Mutating a nanobody against an AMP-binding enzyme domain

The target is an AMP-binding enzyme C-terminal domain-containing protein from Pseudonocardia sp. 73-21, possibly just one domain of it.

Target sequence: MVDRYKDIVKSGGKNVSSMRVEAVLHAHPGVLRAAVIGLPHQRWGEAVTAVVVSRPGAVADEKDVLGFCRDRLAGFERPKRVVFADGLPETVGGKVLTYKLRAQLAELYGG

The site spans a strand carrying Val83 and Phe84, a loop from Ala85 to Pro89, and a helical stretch from Lys100 to Glu107, followed by Leu108. The binder is a 125-residue nanobody, numbered sequentially rather than by an antibody scheme.

Starting binder: QVQLVESGGGSVQAGGSLRLSCAASGSIDEVNVLGWFRQAPGKEREGVAALNTVLLRTYYANSVKGRFTVSLDNAKNTVYLQMNSLKPEDTALYYCAAWRGKYDDSMDVSKVDYWGQGTQVTVSA

Here is the predicted structure of the unmutated complex.
């Protein structure tokens, strides 16, 4: 297990702070939890990708969340996709295991 | 290799409840889906419920949705199937299953890497 205090996604040669994008996502009224990861992408090397757990009863879909990000993040910072999950993989201490998310979703952009 | 051990099967009257357990051991990181299949006499084995252990997504056959709940005790590597409002049609041999699923996965018998030995559930009218 790798301990990560700060994750940088390098997308199209630019550094994107996963924590900054997560902070924006957490401002969305329908988002309970968010994790932001970089995934392999043919064009950008890595694509910014959001994994979102919705609040109970929330009806926000991918388009809604992407639109929310468009108004609040620079183009290179915006998630290319939003994947909805029912929970995030965590250690006993509550830390998100982002390597499991990357492994699970490695082929999201066509591998 | 992954070993799966089921328990909790039995007989119950229609409308009753049962809770199945499946303890997983061995090379658990080889798999990211744990789930339940069933096979009634004369029928093909079919998916019942499954849980992706990374995204914590749950999947249910339409015939059990709203009645059955799959859950995970991550500390014990144990998946449960809570079966409520049981019907005679739920009578079957229930198998724990494990596999390595992709993002857009489904409950397909051919994808299963590891099976348990099965536990019988019998629901009388």
């Amino acid at each position: 297990m790798v301990d990560r205090y700060k994750d940088i996604v390098k997308s199209g040669g630019k550094n994107v702070s996963s924590m900054r994008v997560e902070a924006v996502l957490h401002a969305h009224p329908g988002v309970l939890r968010a994790a932001v990861i970089g995934l392999p992408h043919q064009r950008w090397g890595e694509a910014v990708t959001a994994v979102v757990v919705s609040r109970p009863g929330a009806v926000a879909d991918e388009k809604d969340v992407l639109g929310f990000c468009r108004d609040r993040l620079a183009g290179f910072e915006r998630p290319k996709r939003v994947v909805f999950a029912d929970g995030l993989p965590e250690t006993v201490g509550g830390k998100v295991l982002t390597y499991k998310l990357r492994a699970q979703l490695a082929e999201l952009y066509g591998g | 290799q992954v070993q799966l051990v089921e328990s909790g099967g039995g007989s119950v009257q229609a409308g009753g409840s049962l809770r199945l357990s499946c303890a997983a051991s061995g090379s658990i990181d080889e798999v990211n889906v744990l789930g339940w299949f069933r096979q009634a006499p004369g029928k093909e084995r079919e998916g019942v419920a499954a849980l992706n252990t990374v995204l914590l997504r749950t999947y249910y056959a339409n015939s059990v949705k709203g009645r059955f709940t799959v859950s995970l005790d991550n500390a014990k590597n144990t998946v449960y199937l809570q079966m409520n409002s049981l019907k005679p049609e739920d009578t079957a041999l229930y198998y724990c299953a494990a596999w390595r699923g992709k993002y857009d996965d489904s409950m397909d018998v051919s994808k299963v890497d590891y099976w348990g030995q099965g536990t019988q559930v019998t629901v009388s009218a």

Initially, the binder's Asn32 (CDR1) and Asn52 (CDR2) hydrogen-bond to the target's Gln104. CDR2 residues 54 to 57 lie along the strand, loop and helix, while in CDR3, Lys102 forms a salt bridge with the target's Glu107 and Tyr103 covers a hydrophobic patch.

All structures and binding outcomes here come from computation, not measurement. Each round mutates the baseline, the best design so far. Mutated positions are the binder's, and the residues they contact are the target's.

Round 1 changes glycine 101 to aspartate in CDR3. Predicted affinity sinks far below the baseline. Gly101 only grazes Gln104, yet the variant has no reliable pose. The loop may need glycine's small size or backbone freedom.

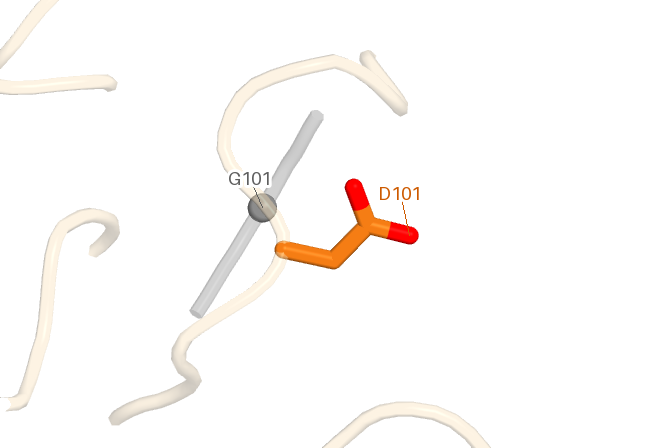
Glycine 101 to aspartate, laid onto the earlier pose with no target residue close enough to draw; close-ups show old side chains gray, new ones orange and target residues blue. Throughout, dashed lines are the polar contacts of just the one model drawn; the description keeps to bonds found in a majority of the models.

Round 2 changes valine 54 to serine in CDR2. The variant is predicted to bind much like the baseline, which stays. Serine keeps valine's contacts with Lys100 and Gln104 but loses Leu101, so a small polar group seems tolerable here.

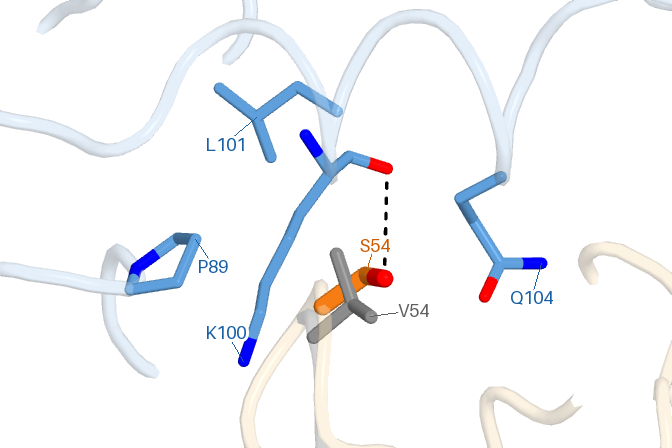
Valine 54 to serine, with target Pro89, Lys100, Leu101 and Gln104.

Round 3 changes tyrosine 103 to phenylalanine. Little effect on affinity is expected, and tyrosine stays. The ring still rests on Leu105 and Leu108 but leaves Val83, suggesting that neither that contact nor the hydroxyl contributes much.

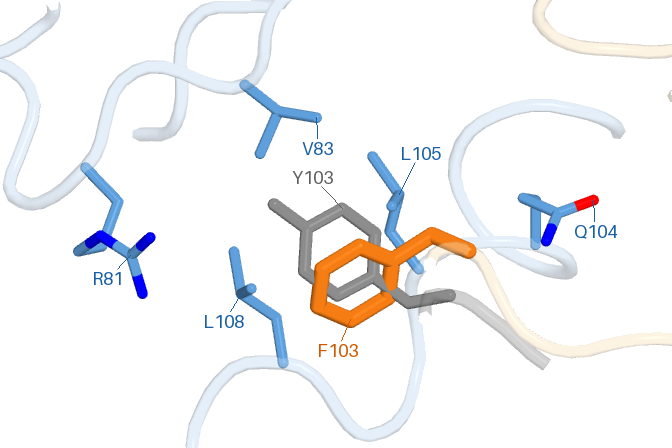
Tyrosine 103 to phenylalanine, with target Arg81, Val83, Gln104, Leu105 and Leu108.

Round 4 changes asparagine 32 to threonine and asparagine 52 to valine. The modelled binder now binds far less readily. Both asparagines hydrogen-bond to Gln104 in the baseline, and the variant has no dependable pose. Valine cannot make such a side-chain bond, but this round cannot separate the two mutations.

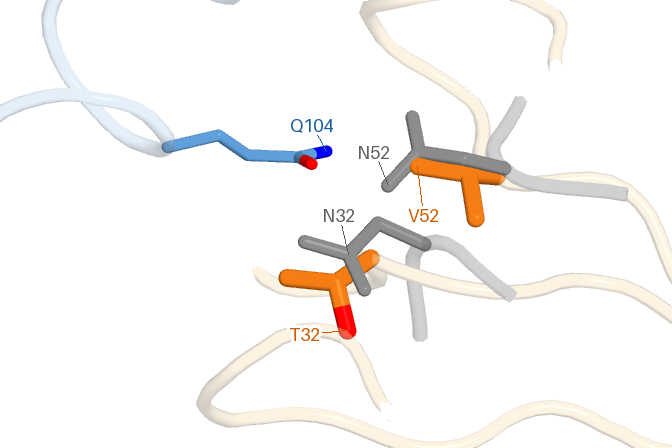
Asparagine 32 to threonine and asparagine 52 to valine, with target Gln104.

Round 5 changes leucine 56 to lysine in CDR2. Predicted affinity rises, and this becomes the baseline. Leucine touches only Gly87, whereas lysine lies against Asp86 too, and the binder's Val54 gains contact with Pro89. A positive charge plausibly suits the acidic Asp86, although no salt bridge appears.

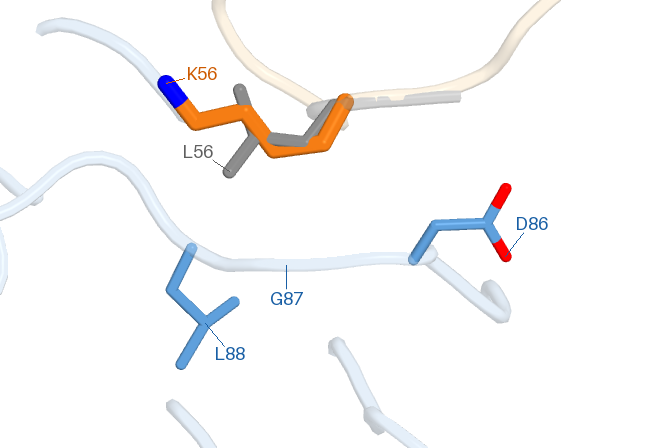
Leucine 56 to lysine, with target Asp86, Gly87 and Leu88.

Round 6 changes lysine 56 to threonine. The variant is predicted to bind far more loosely, so lysine stays. Both residues touch Asp86 and Gly87, so contacts alone do not explain the drop. Losing lysine's charge or reach may be responsible.

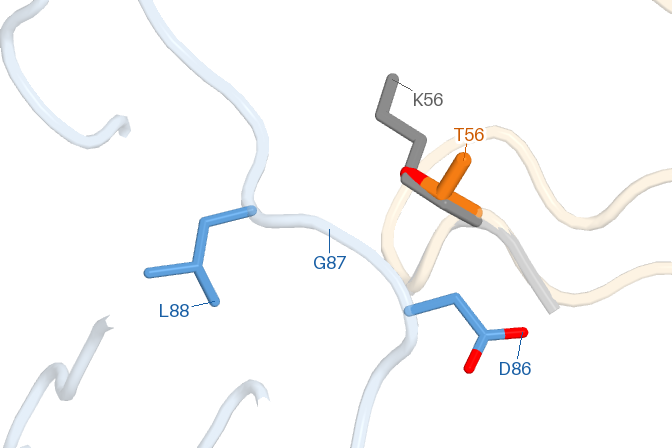
Lysine 56 to threonine, with target Asp86, Gly87 and Leu88.

Round 7 changes glycine 101 to lysine. The expected effect on affinity is detrimental. Glycine's faint touch on Gln104 gives way to no lasting contact, and the binder's Tyr103 loses Val83. With both charges disfavored, the trouble may be having a side chain here at all.

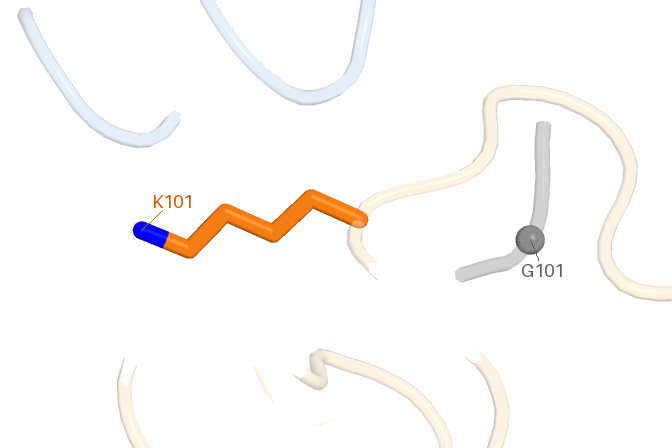
Glycine 101 to lysine, with the old binder laid onto the new pose and no target residue close enough to draw.

Round 8 changes valine 54 to tryptophan. The binder is now predicted to bind far less readily. Tryptophan keeps Lys100 and Gln104 but trades Pro89 and Leu101 for Ala103. Since serine also loses Leu101 at little cost, bulk is the likelier problem: the indole seems too large for the space between loop and helix.

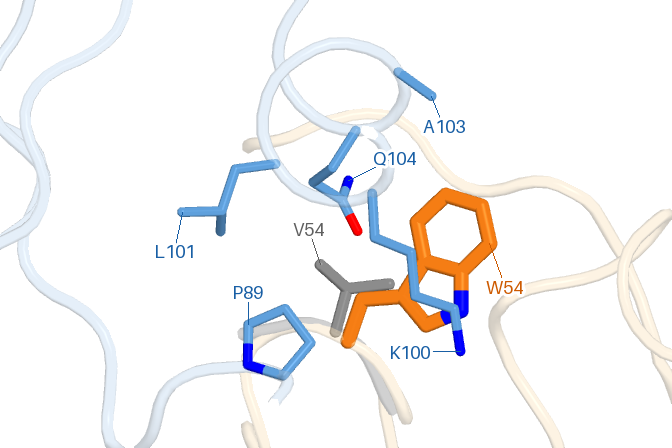
Valine 54 to tryptophan, with target Pro89, Lys100, Leu101, Ala103 and Gln104.

Round 9 changes asparagine 52 to tyrosine. Predicted affinity falls far below the baseline. The hydrogen bond to Gln104 becomes a glancing contact. The binder's Asn32 gains packing on Gln104 and its Arg100 bonds to the Ala103 backbone, but Arg57 loses its bond to the Phe84 backbone and Tyr103 leaves Leu108. The large ring appears to shift the whole interface.

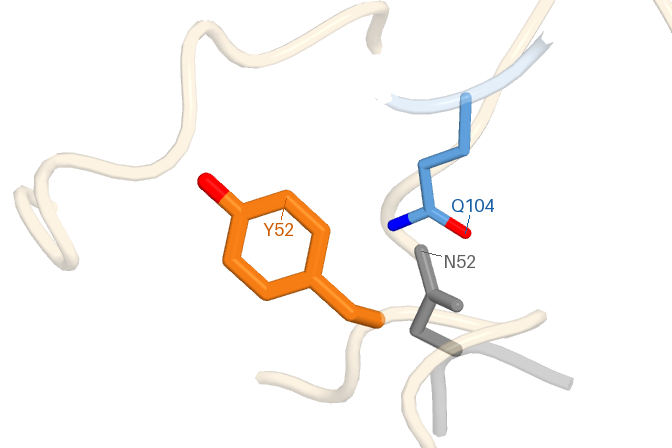
Asparagine 52 to tyrosine, with target Gln104.

Round 10 changes valine 54 to isoleucine and tyrosine 103 to histidine. The variant is predicted to bind about as tightly as the baseline, and neither mutation is kept. Isoleucine, just one carbon larger, reproduces valine's contacts. Histidine holds Leu105 and Leu108 but gives up Val83, as phenylalanine does.

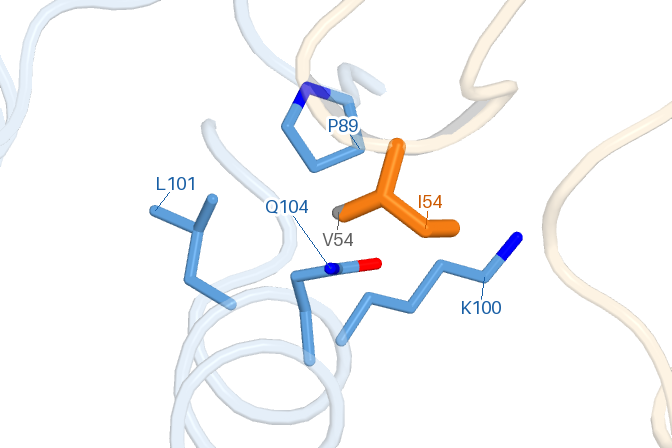
Valine 54 to isoleucine, with target Pro89, Lys100, Leu101 and Gln104.

Round 11 changes leucine 55 to glutamine and glycine 101 to alanine. The expected effect is strongly detrimental, and no credible pose emerges. In the baseline, Leu55 nestles against Ala85 and Gln104 while its backbone hydrogen-bonds to those of Asp86 and Gly87. A polar side chain could unsettle this anchor, but replacing Gly101, already costly alone, could also be responsible.

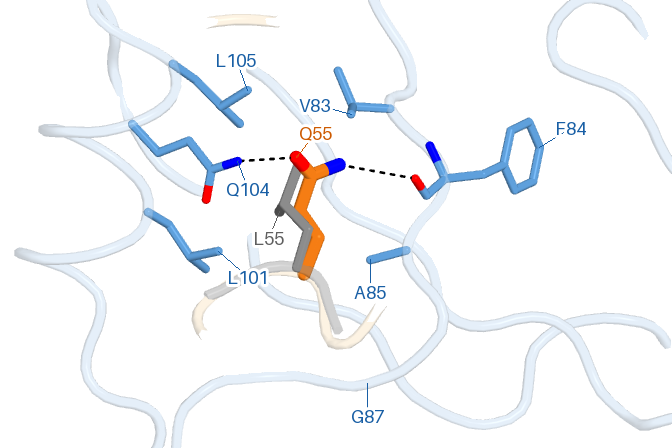
Leucine 55 to glutamine, with target Val83, Phe84, Ala85, Gly87, Leu101, Gln104 and Leu105.

Round 12 changes arginine 57 to asparagine and tyrosine 103 to methionine. The modelled binder binds about as before, and the baseline stands. Position 57 swaps its hydrogen bond to the Phe84 backbone for one to Asp86, while methionine retains only Leu105 of tyrosine's three partners. Both positions seem adaptable, though opposing effects could be cancelling.

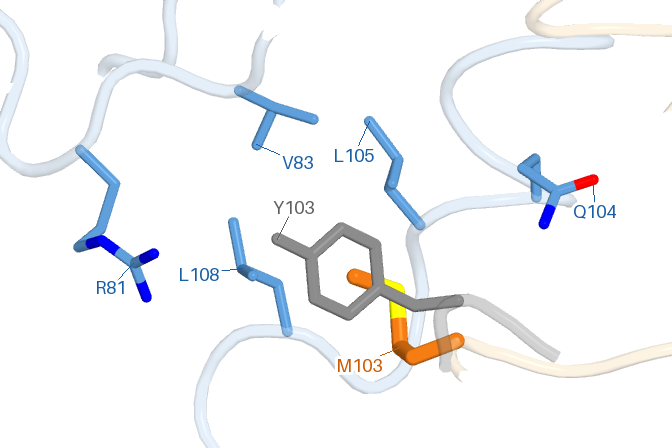
Tyrosine 103 to methionine, with target Arg81, Val83, Gln104, Leu105 and Leu108.

Round 13 changes lysine 56 to asparagine. Predicted affinity drops below the baseline. Contacts with Asp86 and Gly87 again persist. Lysine now outperforms leucine, threonine and asparagine, consistent with a preference for a long, positive side chain.

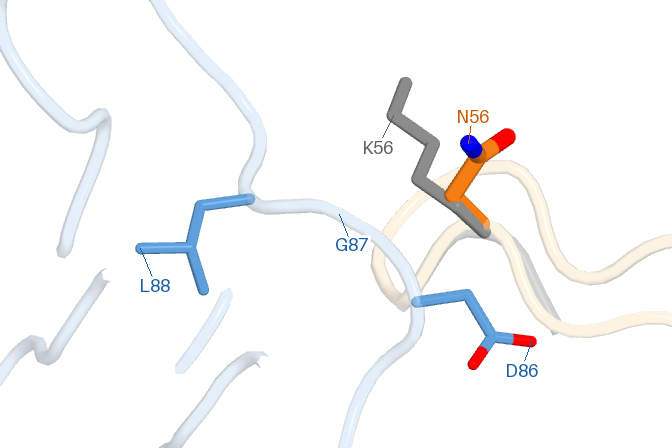
Lysine 56 to asparagine, with target Asp86, Gly87 and Leu88.

Round 14 changes asparagine 32 to threonine, this time alone. The variant is predicted to bind more tightly and becomes the baseline. Threonine keeps the hydrogen bond to Gln104, while the binder's Asn52 loses its own, so the gain is not obvious from contacts. The compact hydroxyl may simply fit better. This points to Val52 as the liability in round 4, although that design also lacks Lys56.

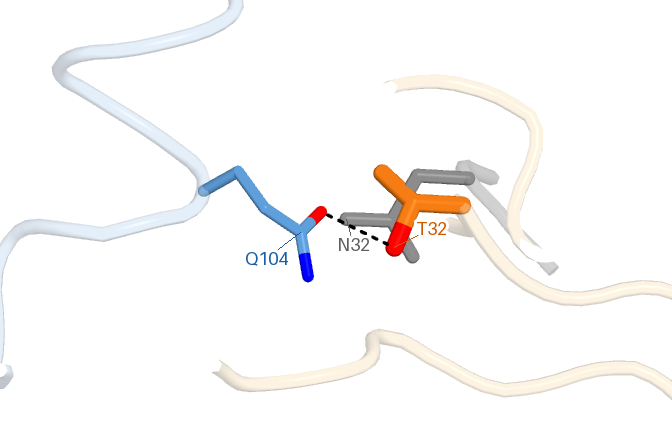
Asparagine 32 to threonine, with target Gln104.

Round 15 changes tyrosine 103 to histidine and aspartate 113 to glutamine, both in CDR3. The expected effect is beneficial, and both are carried forward. In the baseline, tyrosine hydrogen-bonds to Arg81 and touches Val83, Leu105 and Leu108; histidine keeps only Leu108. Neither residue at 113 makes lasting target contact. Removing its negative charge might help indirectly, but the contacts do not explain the gain, and neither mutation can be credited alone.

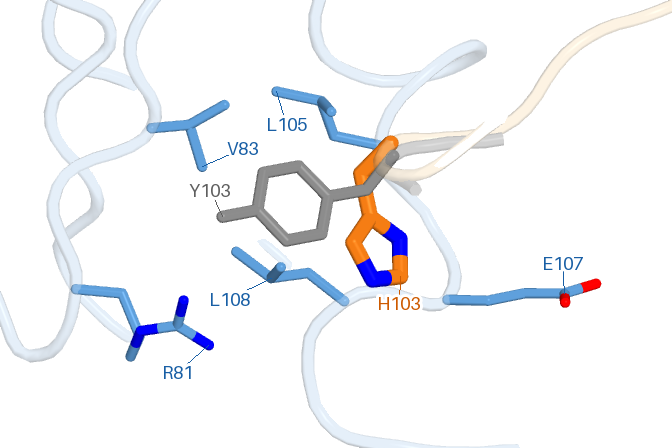
Tyrosine 103 to histidine, with target Arg81, Val83, Leu105, Glu107 and Leu108.

Round 16 changes threonine 32 to histidine. The binder is now predicted to bind less readily, so threonine stays. Its hydrogen bond to Gln104 gives way to weak brushes with Ala103 and Gln104. The binder's Asn52 regains its bond to Gln104, but the Lys102 backbone loses one. The ring may be too large for this polar cluster.

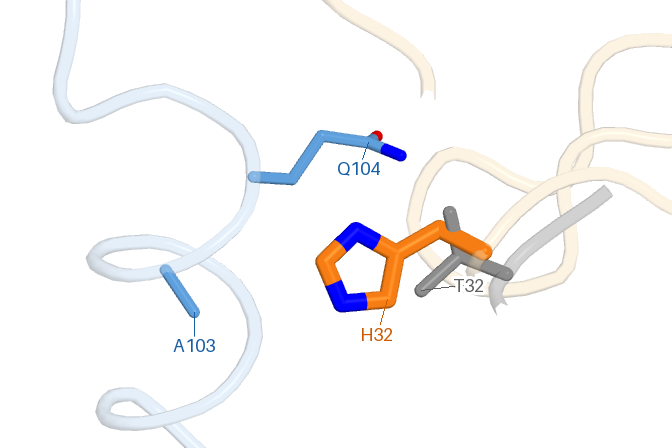
Threonine 32 to histidine, with target Ala103 and Gln104.

Round 17 changes histidine 103 to arginine. Predicted affinity sinks below the baseline. Both residues rest on Leu108, leaving contacts uninformative, but a charged side chain may suit this hydrophobic patch poorly.

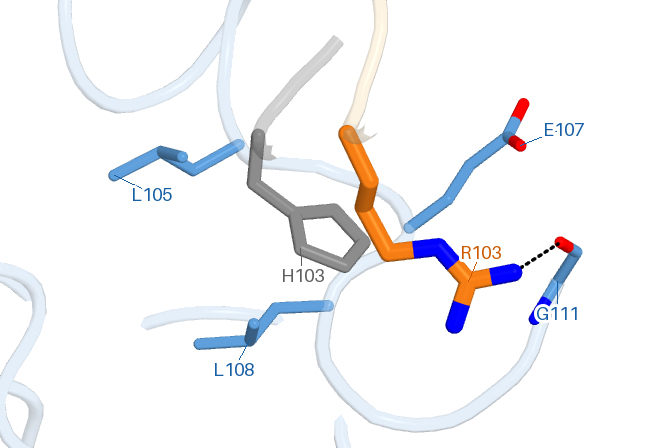
Histidine 103 to arginine, with target Leu105, Glu107, Leu108 and Gly111.

The best design overall comes from round 15 and carries Thr32, Lys56, His103 and Gln113. It is predicted to bind far better than the start, with a confidently modelled interface.

Final binder: QVQLVESGGGSVQAGGSLRLSCAASGSIDEVTVLGWFRQAPGKEREGVAALNTVLKRTYYANSVKGRFTVSLDNAKNTVYLQMNSLKPEDTALYYCAAWRGKHDDSMDVSKVQYWGQGTQVTVSA

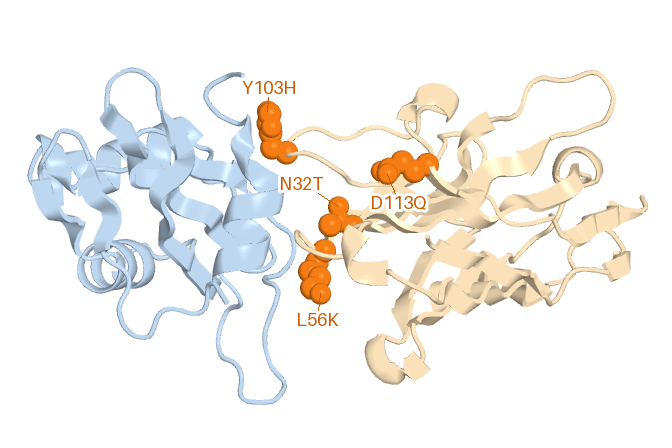
The final complex, target pale blue and binder pale orange, with side chains that differ from the start as orange spheres.

The predictions favor a binder that surrounds the target's Gln104 with hydrogen bonds, here from Thr32 and the backbones of Gly101 and Lys102, with Lys102 also pairing with Glu107. Position 32 does best small and polar. Asparagine remains preferred at 52 even though its own bond disappears, and glycine at 101.

Along CDR2, they favor a modest side chain at 54, leucine at 55 with its backbone bonded to the target loop (though it is never varied alone), and lysine at 56 beside Asp86. Position 57 appears to accept different hydrogen-bonding groups. Position 103 tolerates several uncharged residues against the target's leucines, with histidine favored in company with Gln113.

The predictions disfavor bulky rings at 32, 52 and 54, probably valine at 52, short neutral residues at 56, charged side chains at 101 and arginine at 103.